# An antibody Fv against the Gaiavirus HTH binding protein

The target was the HTH binding protein from Gaiavirus.

Target sequence: MPQFIDDPRWSTENVSKIMQHNGIHSPADLAKAIPISRATLYRAFGTNWSGRATERLVEAIAVRFRVPSYLLVKESPCSAPQPTKRPESGKRNRSGSRGDR

Starting Fv, numbered sequentially along each chain: VH: EVQLVESGGGLVQPGGSLRLSCAASGFTFDDYSMSWVRQAPGKGLEWVSLIIAPLGIIYYADSVKGRFTISRDNSKNTLYLQMNSLRAEDTAVYYCAREANTITANYLDVWGQGTLVTVSS VL: DIQMTQSPSSLSASVGDRVTITCQASQDISTYLNWYQQKPGKAPKLLIYDATKLETGVPSRFSGSGSGTDFTFTISSLQPEDIATYYCQQSYSSTLTFGQGTKVEIK

Modelled complex:
Amino acid sequence: MPQFIDDPRWSTENVSKIMQHNGIHSPADLAKAIPISRATLYRAFGTNWSGRATERLVEAIAVRFRVPSYLLVKESPCSAPQPTKRPESGKRNRSGSRGDR
Amino acid sequence: EVQLVESGGGLVQPGGSLRLSCAASGFTFDDYSMSWVRQAPGKGLEWVSLIIAPLGIIYYADSVKGRFTISRDNSKNTLYLQMNSLRAEDTAVYYCAREANTITANYLDVWGQGTLVTVSS
Amino acid sequence: DIQMTQSPSSLSASVGDRVTITCQASQDISTYLNWYQQKPGKAPKLLIYDATKLETGVPSRFSGSGSGTDFTFTISSLQPEDIATYYCQQSYSSTLTFGQGTKVEIK
Repeated sequence: MPQFIDDPRWSTENVSKIMQHNGIHSPADLAKAIPISRATLYRAFGTNWSGRATERLVEAIAVRFRVPSYLLVKESPCSAPQPTKRPESGKRNRSGSRGDR
Repeated sequence: EVQLVESGGGLVQPGGSLRLSCAASGFTFDDYSMSWVRQAPGKGLEWVSLIIAPLGIIYYADSVKGRFTISRDNSKNTLYLQMNSLRAEDTAVYYCAREANTITANYLDVWGQGTLVTVSS
Repeated sequence: DIQMTQSPSSLSASVGDRVTITCQASQDISTYLNWYQQKPGKAPKLLIYDATKLETGVPSRFSGSGSGTDFTFTISSLQPEDIATYYCQQSYSSTLTFGQGTKVEIK
């Protein structure tokens, strides 16, 4: 999986469709479906299913609703700078991944 | 009354094709994710494919990827399974199933009675 | 894919007995586990969803418990109409999987 360079933005269109379809009208409703606090979800989504998406939240939503992660965010993580050291191109893959954020 | 009725099963030779249909009634078809599940004679249940509302995201079991295609026509309240390159191990009763539309859980709450597909020389 | 392993494969019990079936997932699936009943010659029917919740109209003698990897399905007092094969099914992954089934018979 490519790493996020900065936290991407939510795809408000796709996220809102998924939420509306599942009867989720607010981050408070979403907190009933995934193990994330209301406060964290309100901070992540603002007022219109918008804002910055963290990797943990993207995964939690992707798992719960069985949506590929790339559909939940704008500007696919793979459009980030070329992974400069893919293992098979591999002269310098020793420094590895940036999976911390 | 919520109902799912499968059709299109029959006898086909290996390498052949069949298209299964599932007619839905008694609910707003567009609002529900749908699955195909099969059961070989005397065997357990095997999930085949899922199409997820509202975005139309599709998943397949590894055993059928590249050979089967799930689709839906919401204007006709009908789910389809196009089965190509059929093999003897595809012989089964094929069930159409509706996924419940709830905040907290995914489960198959309504099932049809199934349609038999037999793949035999 | 997430493997679901049921135990036992079959069992016989007397009317009124407590029956227990277990289901083990190959990874943590939280509470995303469902139980279905299939009577001979019929389509499967949902009994329990989200590990512990009874579907509408399901008798209270049926119950489920567990989370993570280990799940239990219980019939508190077996009735003649409970002769069936029971399946667990995970809904954690996009590729759903069923256990192999447990056939329940009356002695």

All structures and outcomes here were computed predictions, and none was tested by experiment.

## Around target R64 and R66

The first variant carried heavy Y59F in CDR-H2, where the tyrosine had rested against target R66 and hydrogen-bonded to its backbone. It was a poorer predicted binder than the starting design, which remained the parent. No reliable binding pose emerged. Phenylalanine keeps the ring but lacks the hydroxyl, so the hydrogen bond probably mattered.

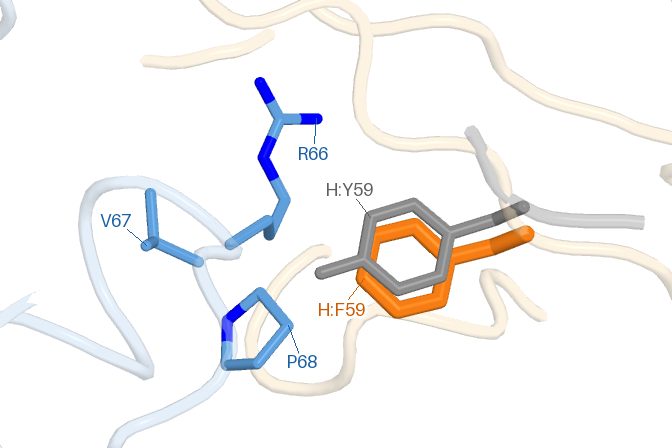
Heavy Y59F beside target R66, V67 and P68, with the old side chain gray, the new one orange and target residues blue. In every panel, a dashed line is a polar contact in that particular model; the text counts only contacts that most of the models share.

Heavy T104R was paired with light Y32R. The CDR-H3 threonine had grazed target K32 and R64, and the CDR-L1 tyrosine had leaned on R64. This variant came out far behind in the prediction and could not be placed with confidence. Adding arginines beside positively charged target residues may have caused repulsion.

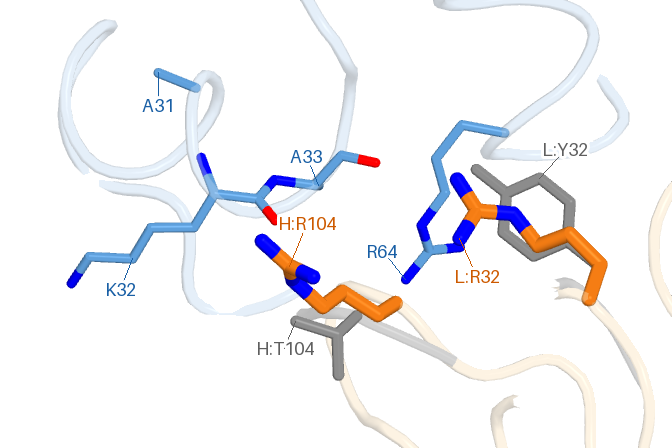
Heavy T104R and light Y32R, laid onto the parent's pose near target K32, A33 and R64.

Heavy P54R and Y59D replaced a CDR-H2 proline lying against target K17 and H21, and the tyrosine bonded to the target R66 backbone. The calculation strongly disfavored the pair and gave no dependable pose. A positive charge near target K17 and the loss of the tyrosine were both plausible causes.

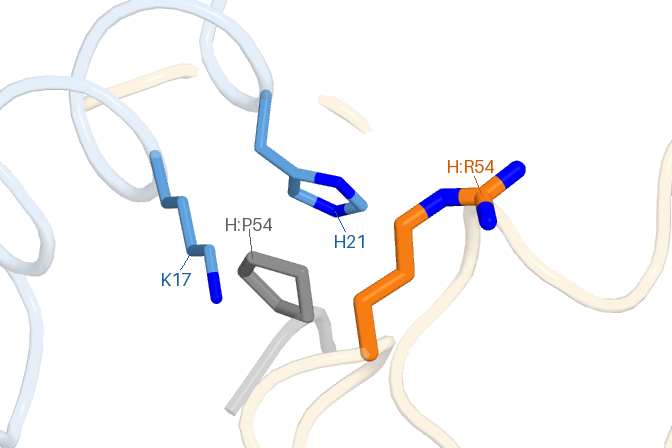
Heavy P54R, overlaid on the parent's pose beside target K17 and H21.

Heavy I103A came with light Y32Q. The CDR-H3 isoleucine had touched target G23, I24 and A33 while its backbone hydrogen-bonded to R64, which light Y32 also contacted. The variant came out far ahead in the prediction and became the parent. Heavy A103 kept the I24 contact and R64 bond and added a backbone-to-backbone hydrogen bond with target N22, while light Q32 only brushed R64. The heavy A53 backbone gained a bond to target H21, and heavy N101 switched from that histidine's backbone to its side chain. The smaller alanine may have let the loop settle closer, though neither mutation was tested alone.

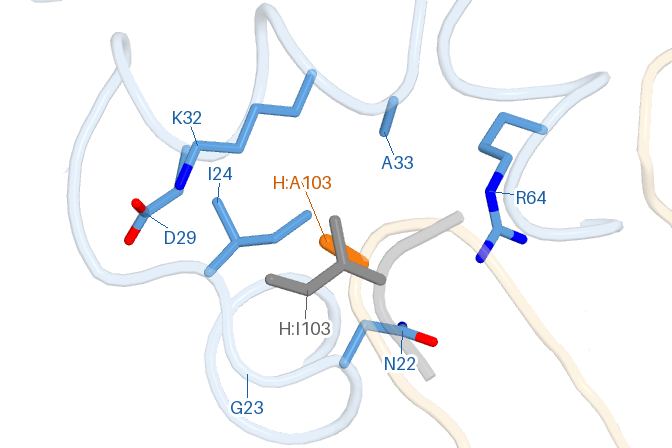
Heavy I103A among target N22, G23, I24, A33 and R64.

## CDR-H2 and its neighbors

Heavy I52L altered a side chain that sat against target R66. It was predicted to strengthen binding and was carried forward. Leucine still met R66, heavy Y59 no longer rested on that arginine but kept its hydrogen bond, and heavy N106 regained a bond to target R64 seen in the starting design. Moving the branch point away from the backbone perhaps improved the fit around R66.

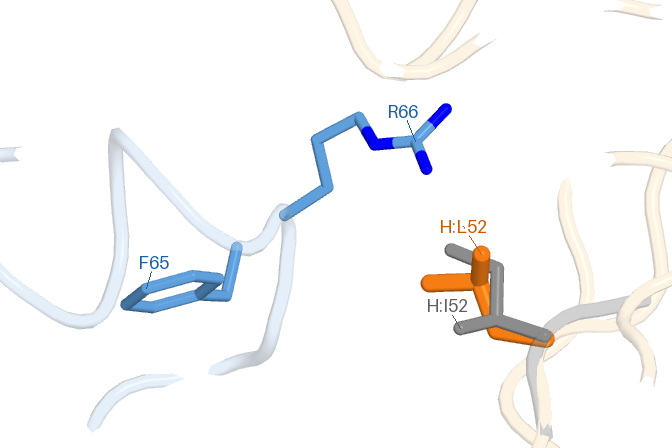
Heavy I52L next to target F65 and R66.

Heavy P54E and N106D were tried together. The proline had contacted target K17 and H21, while the CDR-H3 asparagine had bonded to target R64 and touched R66. The result was a poorer predicted binder. Heavy D106 formed salt bridges with both arginines, and heavy N101 gained bonds to target H21 and N22. However, the pose shifted, heavy E54 lacked the K17 contact, and heavy D31 lost its backbone bond to H21. Losing the rigid proline may have outweighed the new charge pairing.

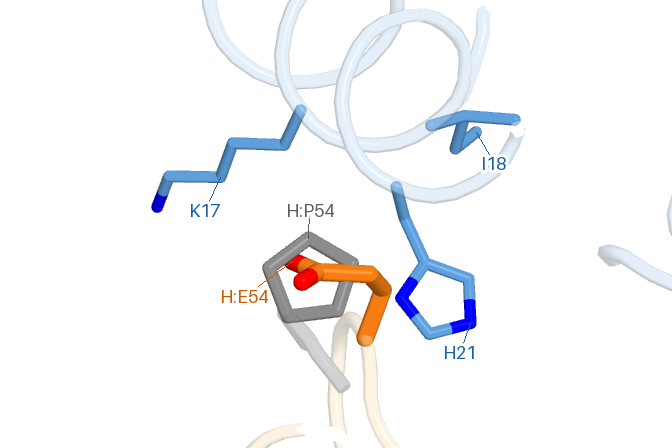
Heavy P54E facing target K17, I18 and H21.

Heavy L52M and Y59V changed the leucine against target R66 and the tyrosine bonded to its backbone. Together they were predicted to weaken binding greatly. Methionine still reached R66, but valine made no consistent target contact, and heavy N106 lost its bond to target R64. Valine's short, nonpolar side chain probably explained part of the loss.

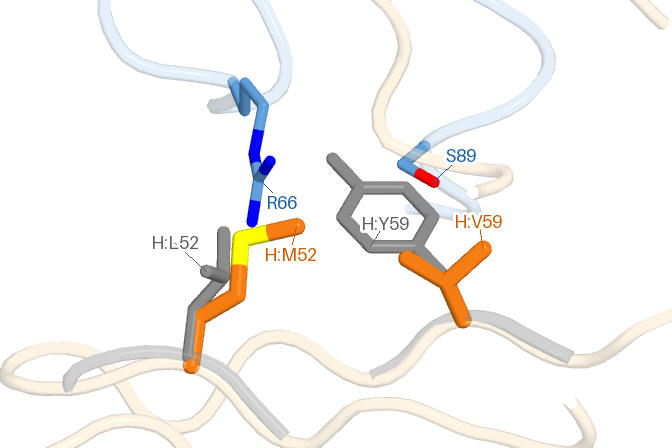
Heavy L52M and Y59V near target R66 and S89, with the parent laid onto the new pose.

Heavy Y59V was next combined with light L96F, replacing the same tyrosine and a CDR-L3 leucine at the fringe of target R66. The variant fell far behind the parent in the prediction. Its pose moved, heavy V59 again found no lasting contact, and light F96 only skimmed R66. The added ring apparently could not make up for the missing tyrosine.

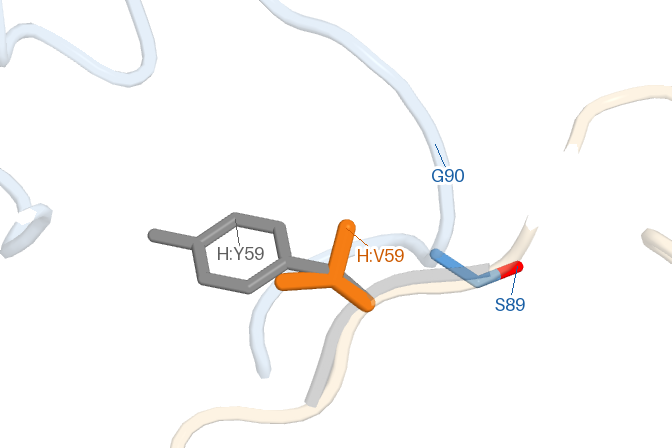
Heavy Y59V near target S89 and G90, with the parent superimposed on the new pose.

## The CDR-H3 loop

Heavy A103N was joined by light S94Q. The alanine had touched target I24 and bonded through its backbone to N22 and R64, and the CDR-L3 serine had lain against target R66. The calculation disfavored this variant. Both new residues kept those contacts, and heavy Y59 and T104 gained packing with target R66 and K32, respectively, but heavy T102 lost its backbone bond to R64. The larger side chains may have nudged the loop out of position.

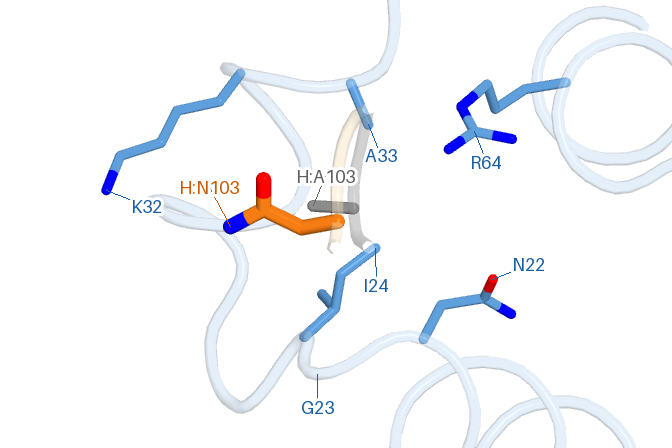
Heavy A103N with target N22, I24, K32 and R64.

Heavy A103I and A105S restored isoleucine at the position contacting target N22, I24 and R64, and replaced an alanine that scarcely reached R64. This was a much poorer predicted binder, with no trustworthy pose. The result fitted a preference for a small residue at heavy 103, although the serine could also have contributed.

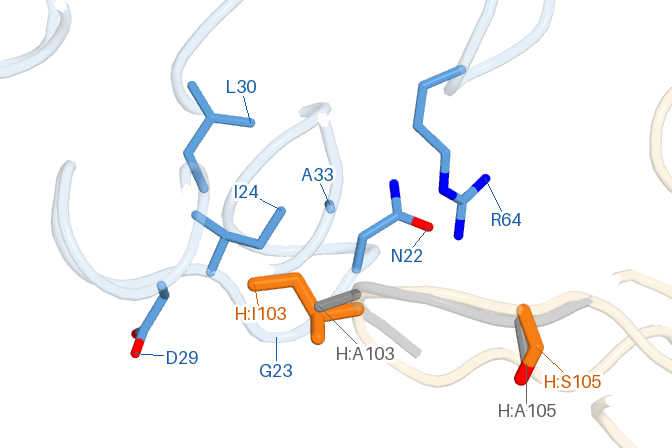
Heavy A103I and A105S, placed on the parent's pose near target N22, I24, A33 and R64.

Heavy N101L replaced an asparagine that had nestled against target H21 and hydrogen-bonded to it. The mutation was predicted to weaken binding sharply, and the pose became uncertain. Leucine is similar in size but its side chain cannot hydrogen-bond, which suggested that this site needed a polar group.

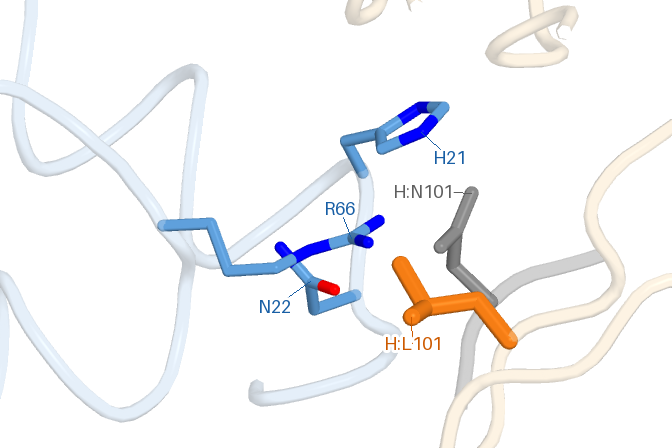
Heavy N101L beside target H21, N22 and R66.

## The surroundings of target R66 and H21

Heavy L52F put an aromatic ring where leucine had met target R66. It was heavily disfavored by the calculation, which found no convincing pose. Since even isoleucine and leucine had differed here, the space was probably sensitive to shape and too tight for a ring.

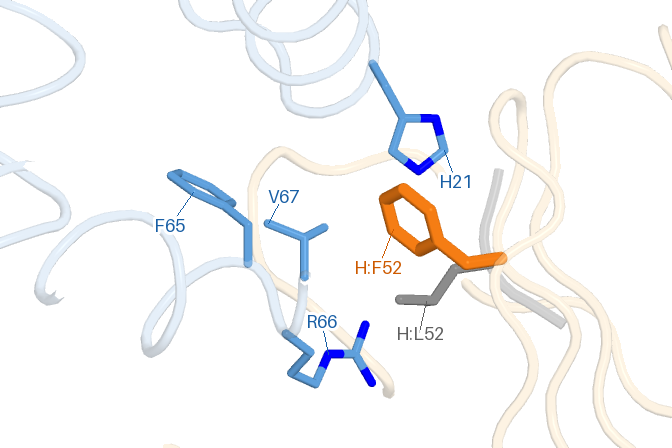
Heavy L52F, laid onto the parent's pose among target H21, F65, R66 and V67.

Light S94D exchanged the serine touching target R66 for an acid. The variant came out behind in the prediction. Aspartate stayed against R66 without forming a salt bridge, and heavy Y59 resumed its packing there. These contacts did not explain the loss.

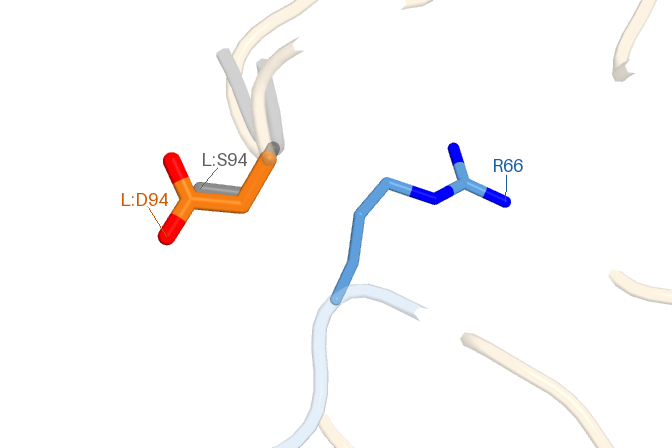
Light S94D next to target R66.

Heavy D31Q changed a CDR-H1 residue whose backbone had hydrogen-bonded to target H21. Predicted binding was essentially unchanged, and the parent was kept. Glutamine made the same backbone bond, so the side chain seemed to matter little.

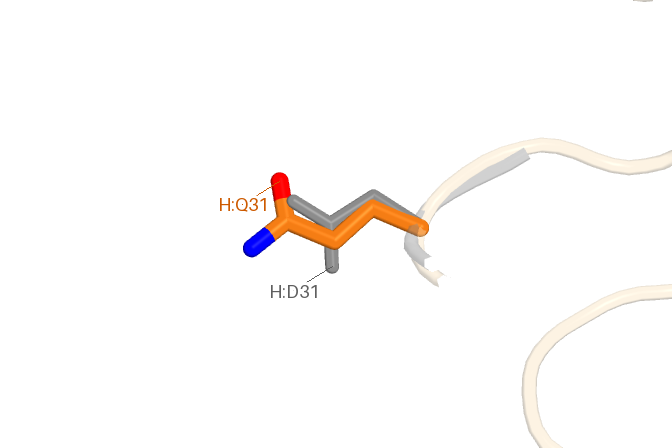
Heavy D31Q, with no target residue near enough to be drawn.

Heavy L55I and Y59K altered the CDR-H2 leucine covering target N14 and I18, and the tyrosine bonded to the target R66 backbone. The pair made a far poorer predicted binder, whose placement was unreliable. Lysine may have been repelled by R66 in addition to removing the tyrosine's bond, and the isoleucine's share was unknown.

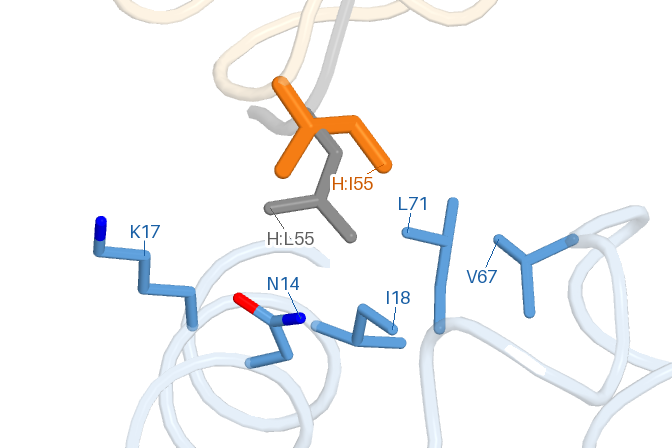
Heavy L55I, overlaid on the parent's pose near target N14, I18, V67 and L71.

## Along target R64 to R66

Heavy Y59F returned alongside heavy T102L. The tyrosine had bonded to the target R66 backbone, and the threonine's own backbone to target R64. The calculation strongly disfavored the combination. In a shifted pose, heavy L102 kept the R64 bond, while heavy F59 touched R66 without hydrogen-bonding. The missing hydroxyl was again a likely contributor.

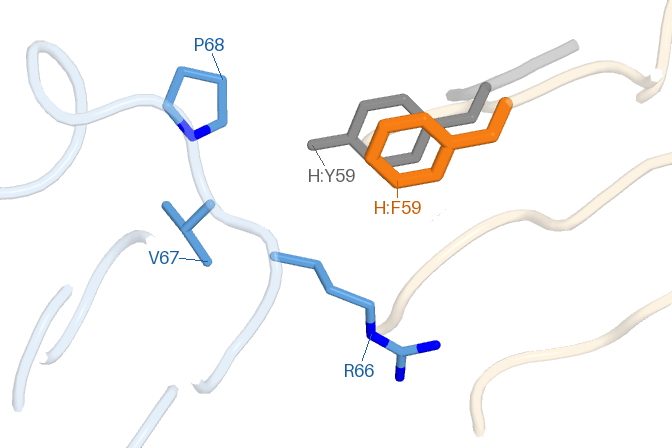
Heavy Y59F against target R66, V67 and P68.

Heavy N101D and N106D turned CDR-H3 amides into acids. Heavy N101 had touched and hydrogen-bonded to target H21, and heavy N106 had bonded to target R64 while resting on R66. The variant was a better predicted binder and became the parent. Heavy D101 preserved its H21 contacts and added a salt bridge to R66, while heavy D106 formed salt bridges with both R64 and R66. Aspartate probably suited these sites by supplying complementary charge with little change in shape, although the two contributions were not separated.

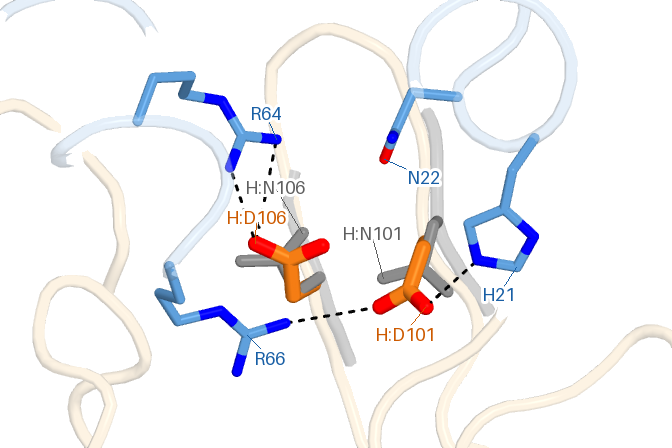
Heavy N101D and N106D with target H21, N22, R64 and R66.

Heavy T104W and light S94D replaced a threonine now lying against target A33 and the serine beside target R66. The variant trailed far behind in the prediction and had no well-defined pose. Light S94D had already been disfavored alone, and the bulky tryptophan may have added crowding.

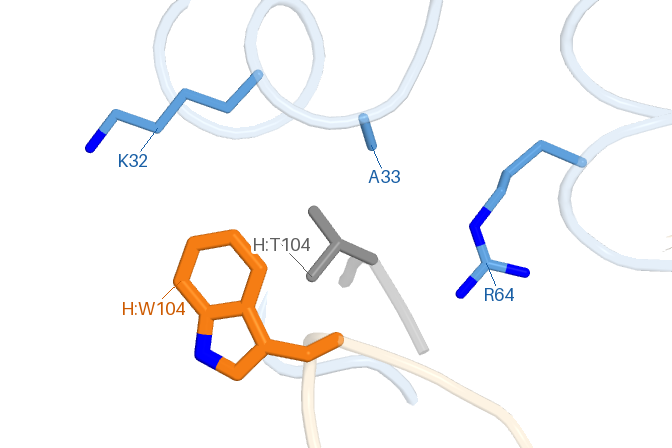
Heavy T104W, placed on the parent's pose beside target K32, A33 and R64.

## The whole interface

The best design carried heavy I52L, N101D, I103A and N106D, plus light Y32Q. It was a far better predicted binder than the start, with a confidently modelled interface.

Final Fv: VH: EVQLVESGGGLVQPGGSLRLSCAASGFTFDDYSMSWVRQAPGKGLEWVSLILAPLGIIYYADSVKGRFTISRDNSKNTLYLQMNSLRAEDTAVYYCAREADTATADYLDVWGQGTLVTVSS VL: DIQMTQSPSSLSASVGDRVTITCQASQDISTQLNWYQQKPGKAPKLLIYDATKLETGVPSRFSGSGSGTDFTFTISSLQPEDIATYYCQQSYSSTLTFGQGTKVEIK

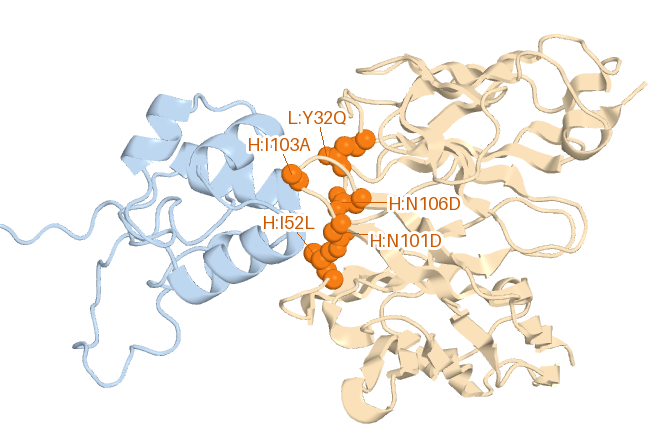
The final complex, with the target pale blue, the binder pale orange and side chains that differ from the start as orange spheres.

The predictions favored a binder organized around target R64 and R66. Heavy E99, D101 and D106 supplied negative charge, heavy L52 a well-fitting aliphatic side chain, and heavy Y59 a hydroxyl for the R66 backbone. Every variant lacking that tyrosine was disfavored. Backbone hydrogen bonds from heavy T102 and A103 held CDR-H3 against the target, and alanine appeared best at heavy 103, though it was only compared in paired mutations.

Around this center, the favored design met target H21 with a polar side chain at heavy 101 and the backbone of heavy 31. Nonpolar heavy P54, L55 and I57 covered the target surface around I18, V67 and L71, while light Y92 and S94 touched target V63 and R66, respectively.

The calculation disfavored variants that added positive charge near the target's lysines and arginines, put bulky side chains at heavy 52, 103 or 104, replaced heavy P54, or made heavy 101 nonpolar. Nearby negative charge was not enough, as light S94D showed. Acids were favored where they formed salt bridges while preserving the existing fit.